Engineer: The binder covers a mostly helical surface, with a short loop, on a DUF4129 domain-containing protein from Streptomyces. It is an antibody Fv, with heavy (HC) and light (LC) chains numbered sequentially.

Target: MGEARATDVVGAACEALVAGLDSPALRILAACTRGEAEYDVPDLLPAALDELGLTFYPRDSEAGREAAVRALADQMLAGRLTPRELALRIHQRFGHQLPLAERLAELDDEYDILEYGDRTPAQIDAEVTAEARRLASGAGNDPIPRS

Starting binder: VH: DVQLQESGPSLVKPSQTLSLTCSVTGDLSPVDSLSWIRKFPGNRLEYMGYVYDFLFTDYNPSLKSRISITRDTSKNQYYLDLNSVTTEDTATYYCANTRRDYWGQGTLVTVSA VL: DIVLTQSPATLSVTPGNSVSLSCRASQSLGKYLHWYQQKSHESPRLLIKYANFLLSGIPSRFSGSGSGTDFTLSINSVETEDFGMYFCQQSYFEPLTFGGGTKLEIK

A model of the two together, with the target as the first chain:
């Protein structure tokens, strides 16, 4: 990947806020104008990452894509995306290239054929929500000790 | 009950930018996207790209250095800009929501000196 | 890019007969193959999603089959309104790609 420019960092901060990541430094980064970004980004970026407890991921890395999937799941659980919007964004953004995202891509197919079957939107929404919770926990498949 | 309609020039000179507008009548929900697709002489179809939100675009890699797809939600319009055109860009251009099978009628753009 | 190879390029048929149109993919698509019809001076029209889901309003003489790399569109008892171009399109790999088309024409 090429080097990050200050305006690319501001764009990424905006995307992070849309994905549900939030911190004082991140809000300041997202608000930067082009001129401010060139001056302020080197000072703010380390603080934003530290405030979020995040690892810097290389652009388009699998680890970065998996982090984005989990962040989008958090956004849906916070009510900033509908279940249908989550499934669609995951499917369109990652296709079938990311195993962590495959269940949500399959659920997007269920929405796409909704009028041809007997499933309701609420039934599919419930499955998307359950998957989002598994992704946000980072475990994906924790055994239930008791019911 | 969505209708899509392409508009723009029918003739563009080589090296210029081809600019088209897709006007949408009806409601495209946030889950809908708008794609640009073109059909060349000889009936070959090429998917050019789509915009889902102003933050999410996906372009055909063969076009990514020349293409821009943007959206104006206040006007319910989508835009295609294709830079540095050649005669090989002569085609019928469609805007579409392929997921819901909504297509414009298509507009023929000829690139000629 | 995924190449979709449609055959035959042209298929001449007498109305009333049945035909099969082939689409072969350069890689496995699972079920992510769709069929469009485009008549002269019209926009494409989606017939079948996900290999075999026939859309509402499409005549039951149309059907789709196949998975993986080999897909077939079948038209039982072709009618005069069926003549035109048929395209397959895959949605499994970016960028989305179309086949070269099969022209269905009157014999």
């Amino acid at each position: 990947m090429g080097e990050a420019r200050a305006t690319d960092v501001v764009g990424a901060a905006c995307e992070a806020l849309v994905a549900g990541l939030d911190s004082p430094a991140l809000r300041i980064l997202a608000a930067c104008t082009r001129g401010e970004a060139e001056y302020d980004v080197p000072d703010l970026l380390p603080a934003a990452l530290d405030e979020l407890g995040l690892t810097f991921y290389p652009r388009d890395s699998e680890a970065g894509r998996e982090a984005a999937v989990r962040a989008l799941a958090d956004q849906m659980l916070a009510g900033r995306l509908t279940p249908r919007e989550l499934a669609l964004r995951i499917h369109q953004r990652f296709g079938h290239q990311l195993p962590l995202a495959e269940r949500l891509a399959e659920l997007d197919d269920e929405y796409d054929i909704l009028e041809y079957g007997d499933r309701t939107p609420a039934q599919i929404d419930a499955e998307v929500t359950a998957e989002a919770r598994r992704l946000a926990s980072g475990a994906g498949n924790d055994p239930i000790p008791r019911s | 009950d969505v209708q899509l309609q392409e508009s723009g020039p029918s003739l563009v000179k080589p090296s210029q930018t081809l600019s088209l507008t897709c006007s949408v009548t009806g409601d495209l929900s946030p889950v809908d996207s708008l794609s640009w697709i073109r059909k060349f002489p000889g009936n070959r179809l090429e998917y050019m790209g789509y915009v889902y939100d102003f933050l999410f675009t996906d372009y055909n890699p063969s076009l990514k250095s020349r293409i821009s797809i943007t959206r104006d939600t206040s006007k319910n319009q989508y835009y295609l800009d294709l830079n540095s055109v050649t005669t090989e860009d002569t085609a019928t251009y469609y805007c579409a929501n392929t997921r819901r099978d909504y297509w414009g009628q298509g507009t023929l753009v000829t690139v000629s000196a | 890019d995924i190449v979709l190879t449609q055959s035959p390029a042209t298929l001449s048929v007498t109305p009333g007969n049945s035909v099969s149109l082939s689409c072969r993919a350069s890689q496995s698509l699972g079920k992510y193959l769709h069929w469009y019809q485009q008549k002269s001076h019209e926009s494409p029209r989606l017939l079948i999603k996900y290999a075999n889901f026939l859309l509402s309003g499409i005549p039951s003489r149309f059907s789709g089959s196949g998975s993986g790399t080999d897909f077939t569109l079948s038209i039982n008892s072709v009618e005069t309104e069926d003549f035109g171009m048929y395209f397959c399109q895959q949605s499994y790999f970016e960028p989305l790609t179309f086949g070269g088309g099969t022209k269905l024409e009157i014999k």

Analyst: All the structures and outcomes here are computed predictions, plausible but unverified by measurement. Residues marked HC or LC are the binder's, and the rest are the target's. The parent is the best design so far.

Engineer: True or false: HC p.Tyr50Phe and p.Asp53Arg with LC p.Tyr32Phe and p.Ser56Asp strengthen binding.

Analyst: False; predicted binding is far weaker, with no reliable placement on the target. In the parent, HC Asp53 forms a salt bridge with Arg89, which an arginine could repel. LC Tyr32 hydrogen-bonds to Asp109, and phenylalanine lacks the necessary hydroxyl. HC Tyr50 rests against Gln92, and LC Ser56 grazes Tyr116. Blame cannot be divided among the four.

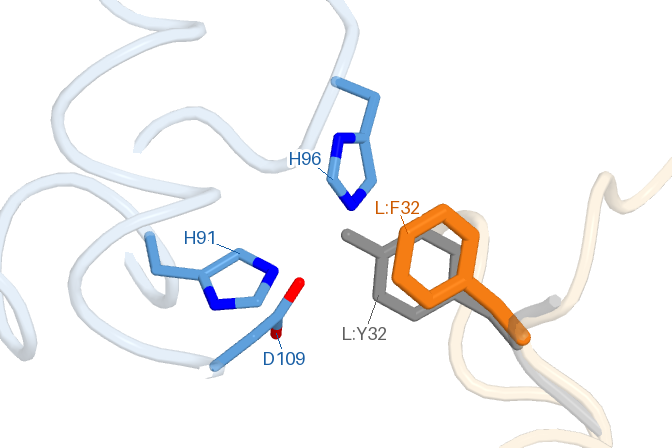
LC p.Tyr32Phe laid onto the parent's pose near His91, His96 and Asp109, with the old side chain gray, the new one orange and target residues blue. Here and below, any dashes link polar atoms that lie close in one sampled model; the description keeps to bonds found in a majority of the models.

Engineer: Suppose I introduce HC p.Ser33Lys and p.Leu55Val with LC p.Leu54Tyr and p.Leu55Met. What happens?

Analyst: Predicted binding decreases. The pose moves, and although HC Lys33 meets Gln92 more fully, LC Met55 only brushes Tyr116, where leucine sits snugly. That looser hydrophobic contact may be the cost. HC Val55 loses a faint touch on Glu15, and LC position 54 stays marginal.

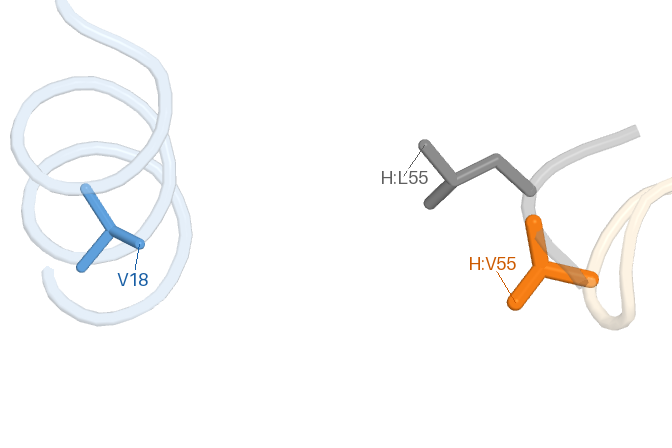
HC p.Leu55Val with target Val18.

Engineer: True or false: HC p.Arg99Ile with LC p.Phe93Leu would outperform the parent.

Analyst: False, it is expected to underperform badly, and its pose is uncertain. HC Arg99, in CDR-H3, bridges to Asp108 and Asp112 and hydrogen-bonds to the Asp108 backbone. An isoleucine side chain can do none of this. LC Phe93 merely skims Gln97, so the lost arginine is the likelier cause.

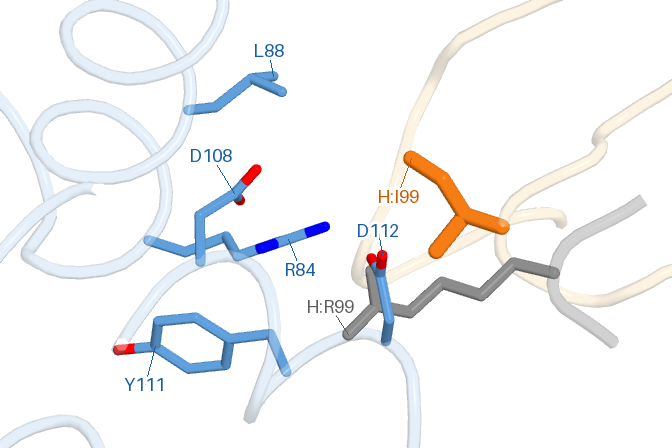
HC p.Arg99Ile with target Arg84, Leu88, Asp108, Tyr111 and Asp112.

Engineer: Would HC p.Tyr52Glu with LC p.Phe93Ala count as affinity-maturing?

Analyst: No, predicted affinity stays about flat. HC position 52, in CDR-H2, trades packing against Gln92 for a salt bridge with Arg93, while LC position 93 still hardly reaches Gln97. HC Ser33 gains a hydrogen bond to Gln92, but LC Leu55 slips off Tyr116. Gains and losses may cancel.

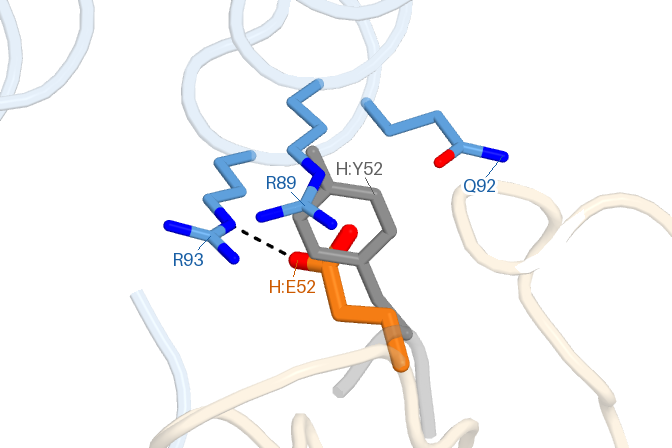
HC p.Tyr52Glu near target Arg89, Gln92 and Arg93, with the parent laid onto the new pose.

Engineer: Does HC p.Arg99Met with LC p.Phe53Leu damage the interface?

Analyst: Yes, binding likely suffers severely, and no dependable pose emerges. Methionine is long and flexible like arginine, but has no charge for Asp108 and Asp112. That suggests length alone is insufficient, though the ring of LC Phe53, which lies against Ile113, is also gone.

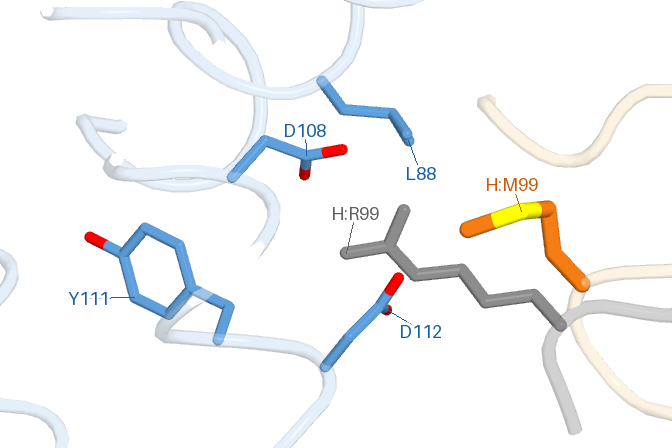
HC p.Arg99Met with target Leu88, Asp108, Tyr111 and Asp112.

Engineer: Briefly: HC p.Phe56Glu with LC p.Phe53Leu, and binding?

Analyst: Predicted to improve it, so this variant becomes the parent. LC Leu53, in CDR-L2, keeps Ile113 and adds Tyr116, a good setting for a hydrophobic side chain. HC Glu56 gives up the phenylalanine's contact with Arg93 and finds no lasting partner. As the pose shifts, HC Phe54 settles against Arg89 and LC Ser56 against Tyr116, while HC Asp53 loses its bridge. Neither mutation earns sole credit, but tolerance of the leucine points to HC Met99 as the previous variant's problem.

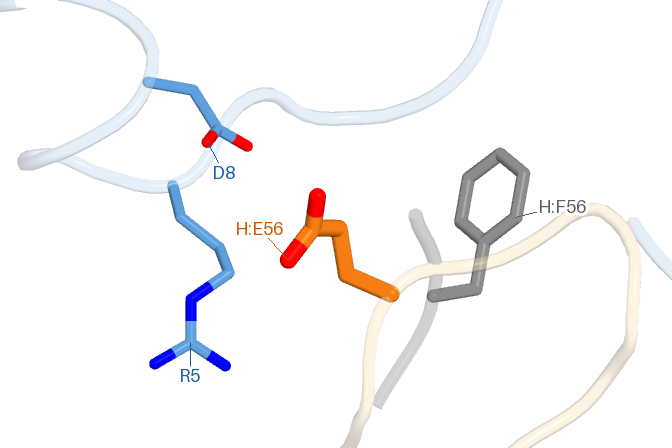
HC p.Phe56Glu near target Arg5 and Asp8, with the parent laid onto the new pose.

Engineer: True or false: HC p.Asp32Leu with HC p.Tyr52Phe strengthens binding.

Analyst: False; predicted binding is essentially unchanged. HC Phe52 keeps the tyrosine's contacts with Leu88 and Gln92 and adds Arg89, so the hydroxyl seems dispensable. HC position 32 has no consistent partner either way. In the shifted pose, HC Pro30 gains Arg84, while HC Val31 loses Arg84 and Glu85.

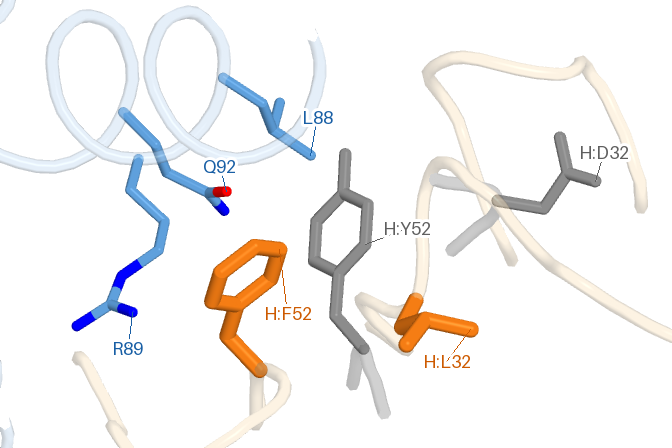
HC p.Tyr52Phe and p.Asp32Leu with target Leu88, Arg89 and Gln92.

Engineer: What happens if I introduce HC p.Val31Ile and LC p.Tyr32Ala?

Analyst: Binding is predicted to decrease. LC Tyr32, in CDR-L1, lies against His91, His96 and Asp109 and hydrogen-bonds to that aspartate; alanine is too short to hold any of them. The salt bridges from LC Lys31 to Asp109 and LC Lys49 to Asp112 also disappear. HC Ile31 keeps Arg84 and Leu88 but loses Glu85. The missing ring probably matters more.

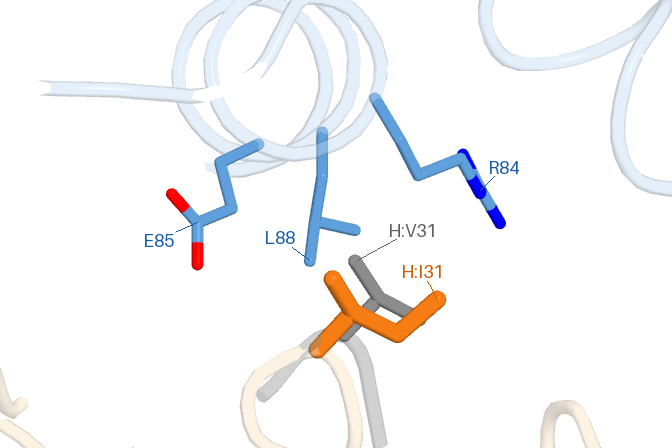
HC p.Val31Ile with target Arg84, Glu85 and Leu88.

Engineer: True or false: LC p.Tyr32Leu with LC p.Phe93Ala would beat the parent.

Analyst: False, it is predicted to fall far behind. LC Leu32 retains only His96, the pose moves, and LC Lys31 again loses Asp109. LC Ala93 still contacts Gln97 and appears in an earlier tie, so suspicion falls on replacing the tyrosine. The contacts do not explain why this variant fares worse than the one with LC Ala32.

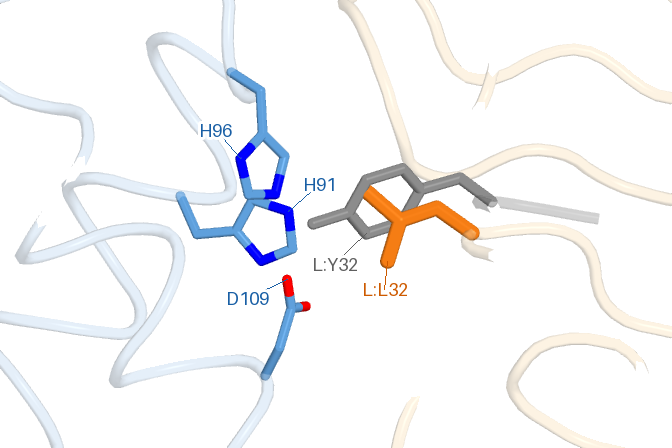
LC p.Tyr32Leu with target His91, His96 and Asp109.

Engineer: Would HC p.Arg100Trp with LC p.Lys49His mature affinity?

Analyst: No, predicted affinity erodes sharply, and the binder cannot be placed with confidence. LC Lys49 is a framework residue that bridges to Asp112. Histidine, shorter and mostly neutral, is probably a poor substitute. HC Arg100 has no stable target contact, but a bulky tryptophan could disturb CDR-H3, so either mutation may be responsible.

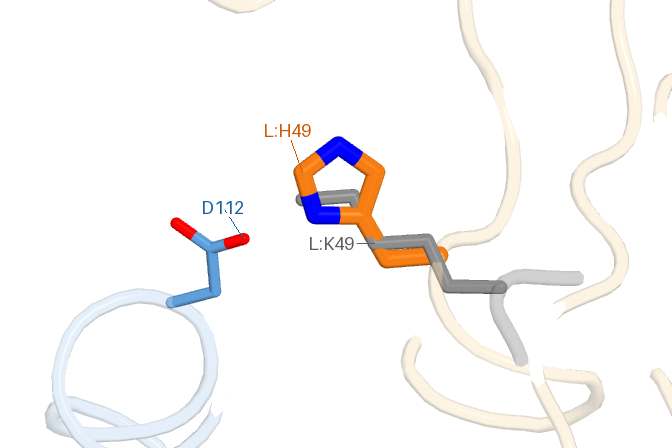
LC p.Lys49His with target Asp112.

Engineer: Do HC p.Tyr52Phe and p.Phe54Asp with LC p.Phe93Gly and p.Glu94Val damage the interface?

Analyst: No, they likely benefit binding, and all four carry forward. HC Asp54 replaces packing against Leu88 and Arg89 with a salt bridge to Arg89, while HC Phe52 covers both residues. In CDR-L3, LC Glu94 only grazes Gln92, whereas valine nestles against target Phe94 and makes a backbone hydrogen bond to Gln97. LC Gly93 retains little contact. The pose shifts, and HC Ser33 and HC Tyr50 engage Gln92. The new bridge and hydrophobic contact are plausible contributors, though neither is isolated.

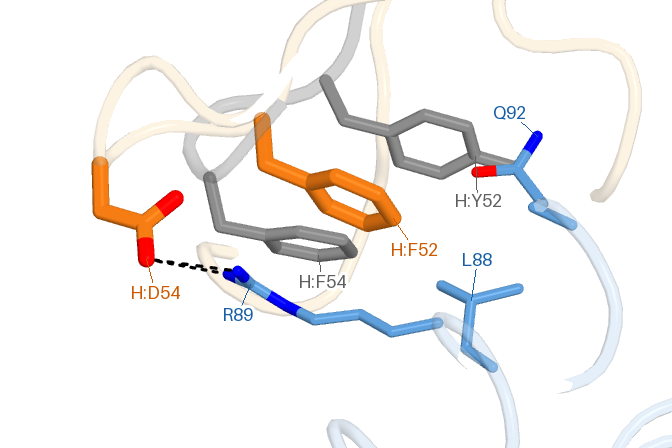
HC p.Tyr52Phe and p.Phe54Asp with target Leu88, Arg89 and Gln92.

Engineer: In short, HC p.Arg99Lys with LC p.Val94Ser, and binding?

Analyst: Predicted to impair it greatly. HC Lys99 still bridges to Asp108 and Asp112, though it now leans on Leu88 instead of Asp112. LC Ser94 keeps the backbone bond to Gln97 but loses target Phe94. A small polar side chain suits that aromatic ring poorly, which may explain the drop.

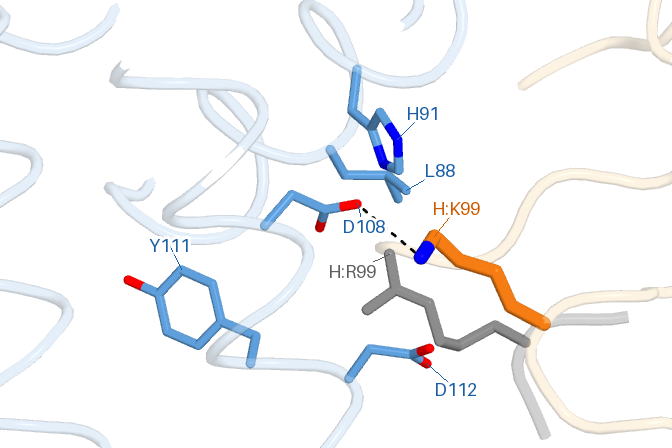
HC p.Arg99Lys with target Leu88, His91, Asp108, Tyr111 and Asp112.

Engineer: True or false: HC p.Arg99Lys with LC p.Ser91Thr strengthens binding.

Analyst: False; modelled binding is about the same, so the parent stays. HC Lys99 touches Leu88 and bridges only to Asp108. LC position 91 goes from faint contacts to a backbone hydrogen bond with His91, and LC Tyr32 gains packing against Asp109. These gains may offset a cost, but lysine appears tolerable, which further implicates LC Ser94 in the previous drop.

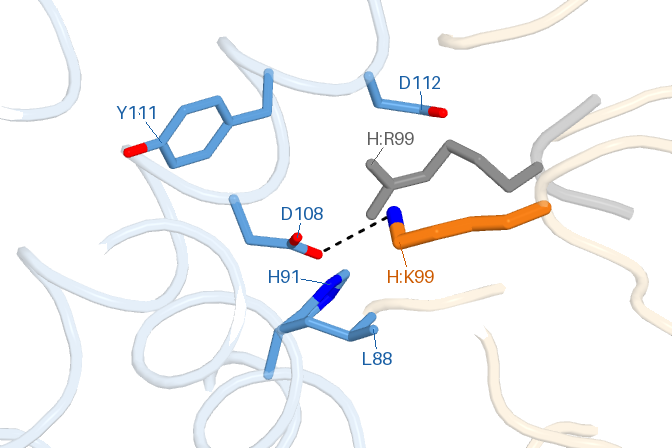
HC p.Arg99Lys with target Leu88, His91, Asp108, Tyr111 and Asp112.

Engineer: Suppose I introduce HC p.Ser33Met and HC p.Thr98Asp. What happens?

Analyst: Predicted binding increases, and both are kept. HC Met33, in CDR-H1, exchanges serine's hydrogen bond to Gln92 for packing against it. HC Asp98 reaches Leu88, where threonine has no regular contact. HC Pro30 picks up Arg84 and HC Val31 regains Leu88, although HC Asp53 comes close to the like-charged Glu85. Broader packing may explain the gain, but aspartate is no obvious partner for leucine, and the two mutations cannot be separated.

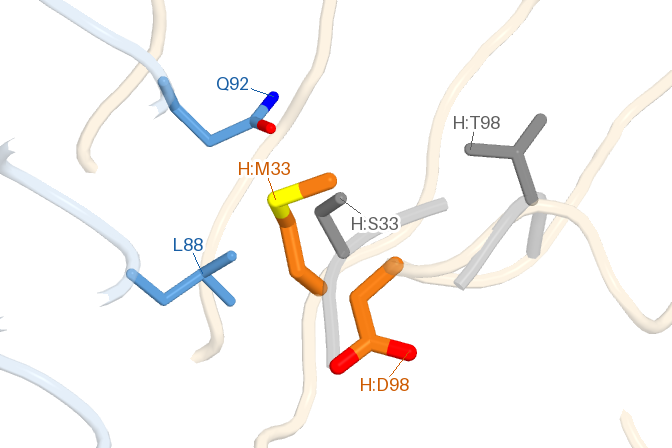
HC p.Ser33Met and p.Thr98Asp with target Leu88 and Gln92.

Engineer: Which design is best overall?

Analyst: That last variant, with a confidently modelled interface and far better predicted binding than the start. It carries HC p.Ser33Met, p.Tyr52Phe, p.Phe54Asp, p.Phe56Glu and p.Thr98Asp, plus LC p.Phe53Leu, p.Phe93Gly and p.Glu94Val.

Its sequence is: VH: DVQLQESGPSLVKPSQTLSLTCSVTGDLSPVDMLSWIRKFPGNRLEYMGYVFDDLETDYNPSLKSRISITRDTSKNQYYLDLNSVTTEDTATYYCANDRRDYWGQGTLVTVSA VL: DIVLTQSPATLSVTPGNSVSLSCRASQSLGKYLHWYQQKSHESPRLLIKYANLLLSGIPSRFSGSGSGTDFTLSINSVETEDFGMYFCQQSYGVPLTFGGGTKLEIK

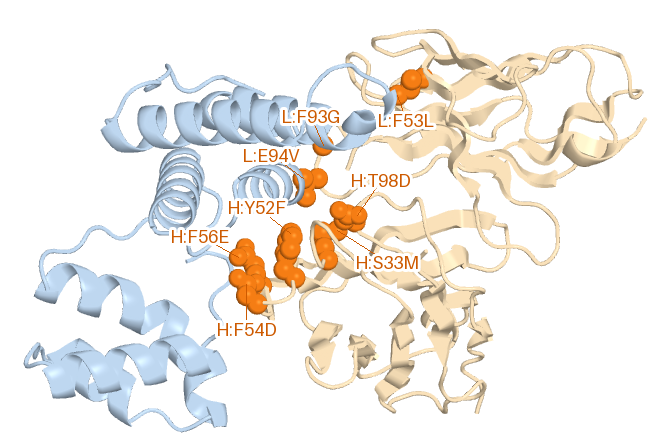
The whole final complex, with the target pale blue, the binder pale orange and side chains that differ from the start as orange spheres.

Engineer: So what does this target want from a binder?

Analyst: The predictions favor matching two oppositely charged patches. Asp108 and Asp112 call for positive side chains: arginine at HC 99, where lysine can be tolerated, and lysine at LC 49. Arg89 and Arg93 suit acids in CDR-H2. In the final model, HC Asp53, Asp54 and Glu56 all bridge to Arg89, and HC Glu56 also reaches Arg93.

Around those charges, the predictions favor close packing: HC Val31 and Phe52 against Leu88, HC Met33 and Tyr50 against Gln92, LC Leu53 and Leu55 along the Ile113 and Tyr116 patch, and LC Val94 against target Phe94. LC Tyr32 covers His96 and Asp109, while LC Tyr50 hydrogen-bonds to Asp109 and Asp112.

Since every variant combines mutations, the warnings are inferences. The predictions argue against an uncharged residue at HC 99, histidine at LC 49, a positive charge at HC 53, replacing LC Tyr32, and a small polar side chain at LC 94.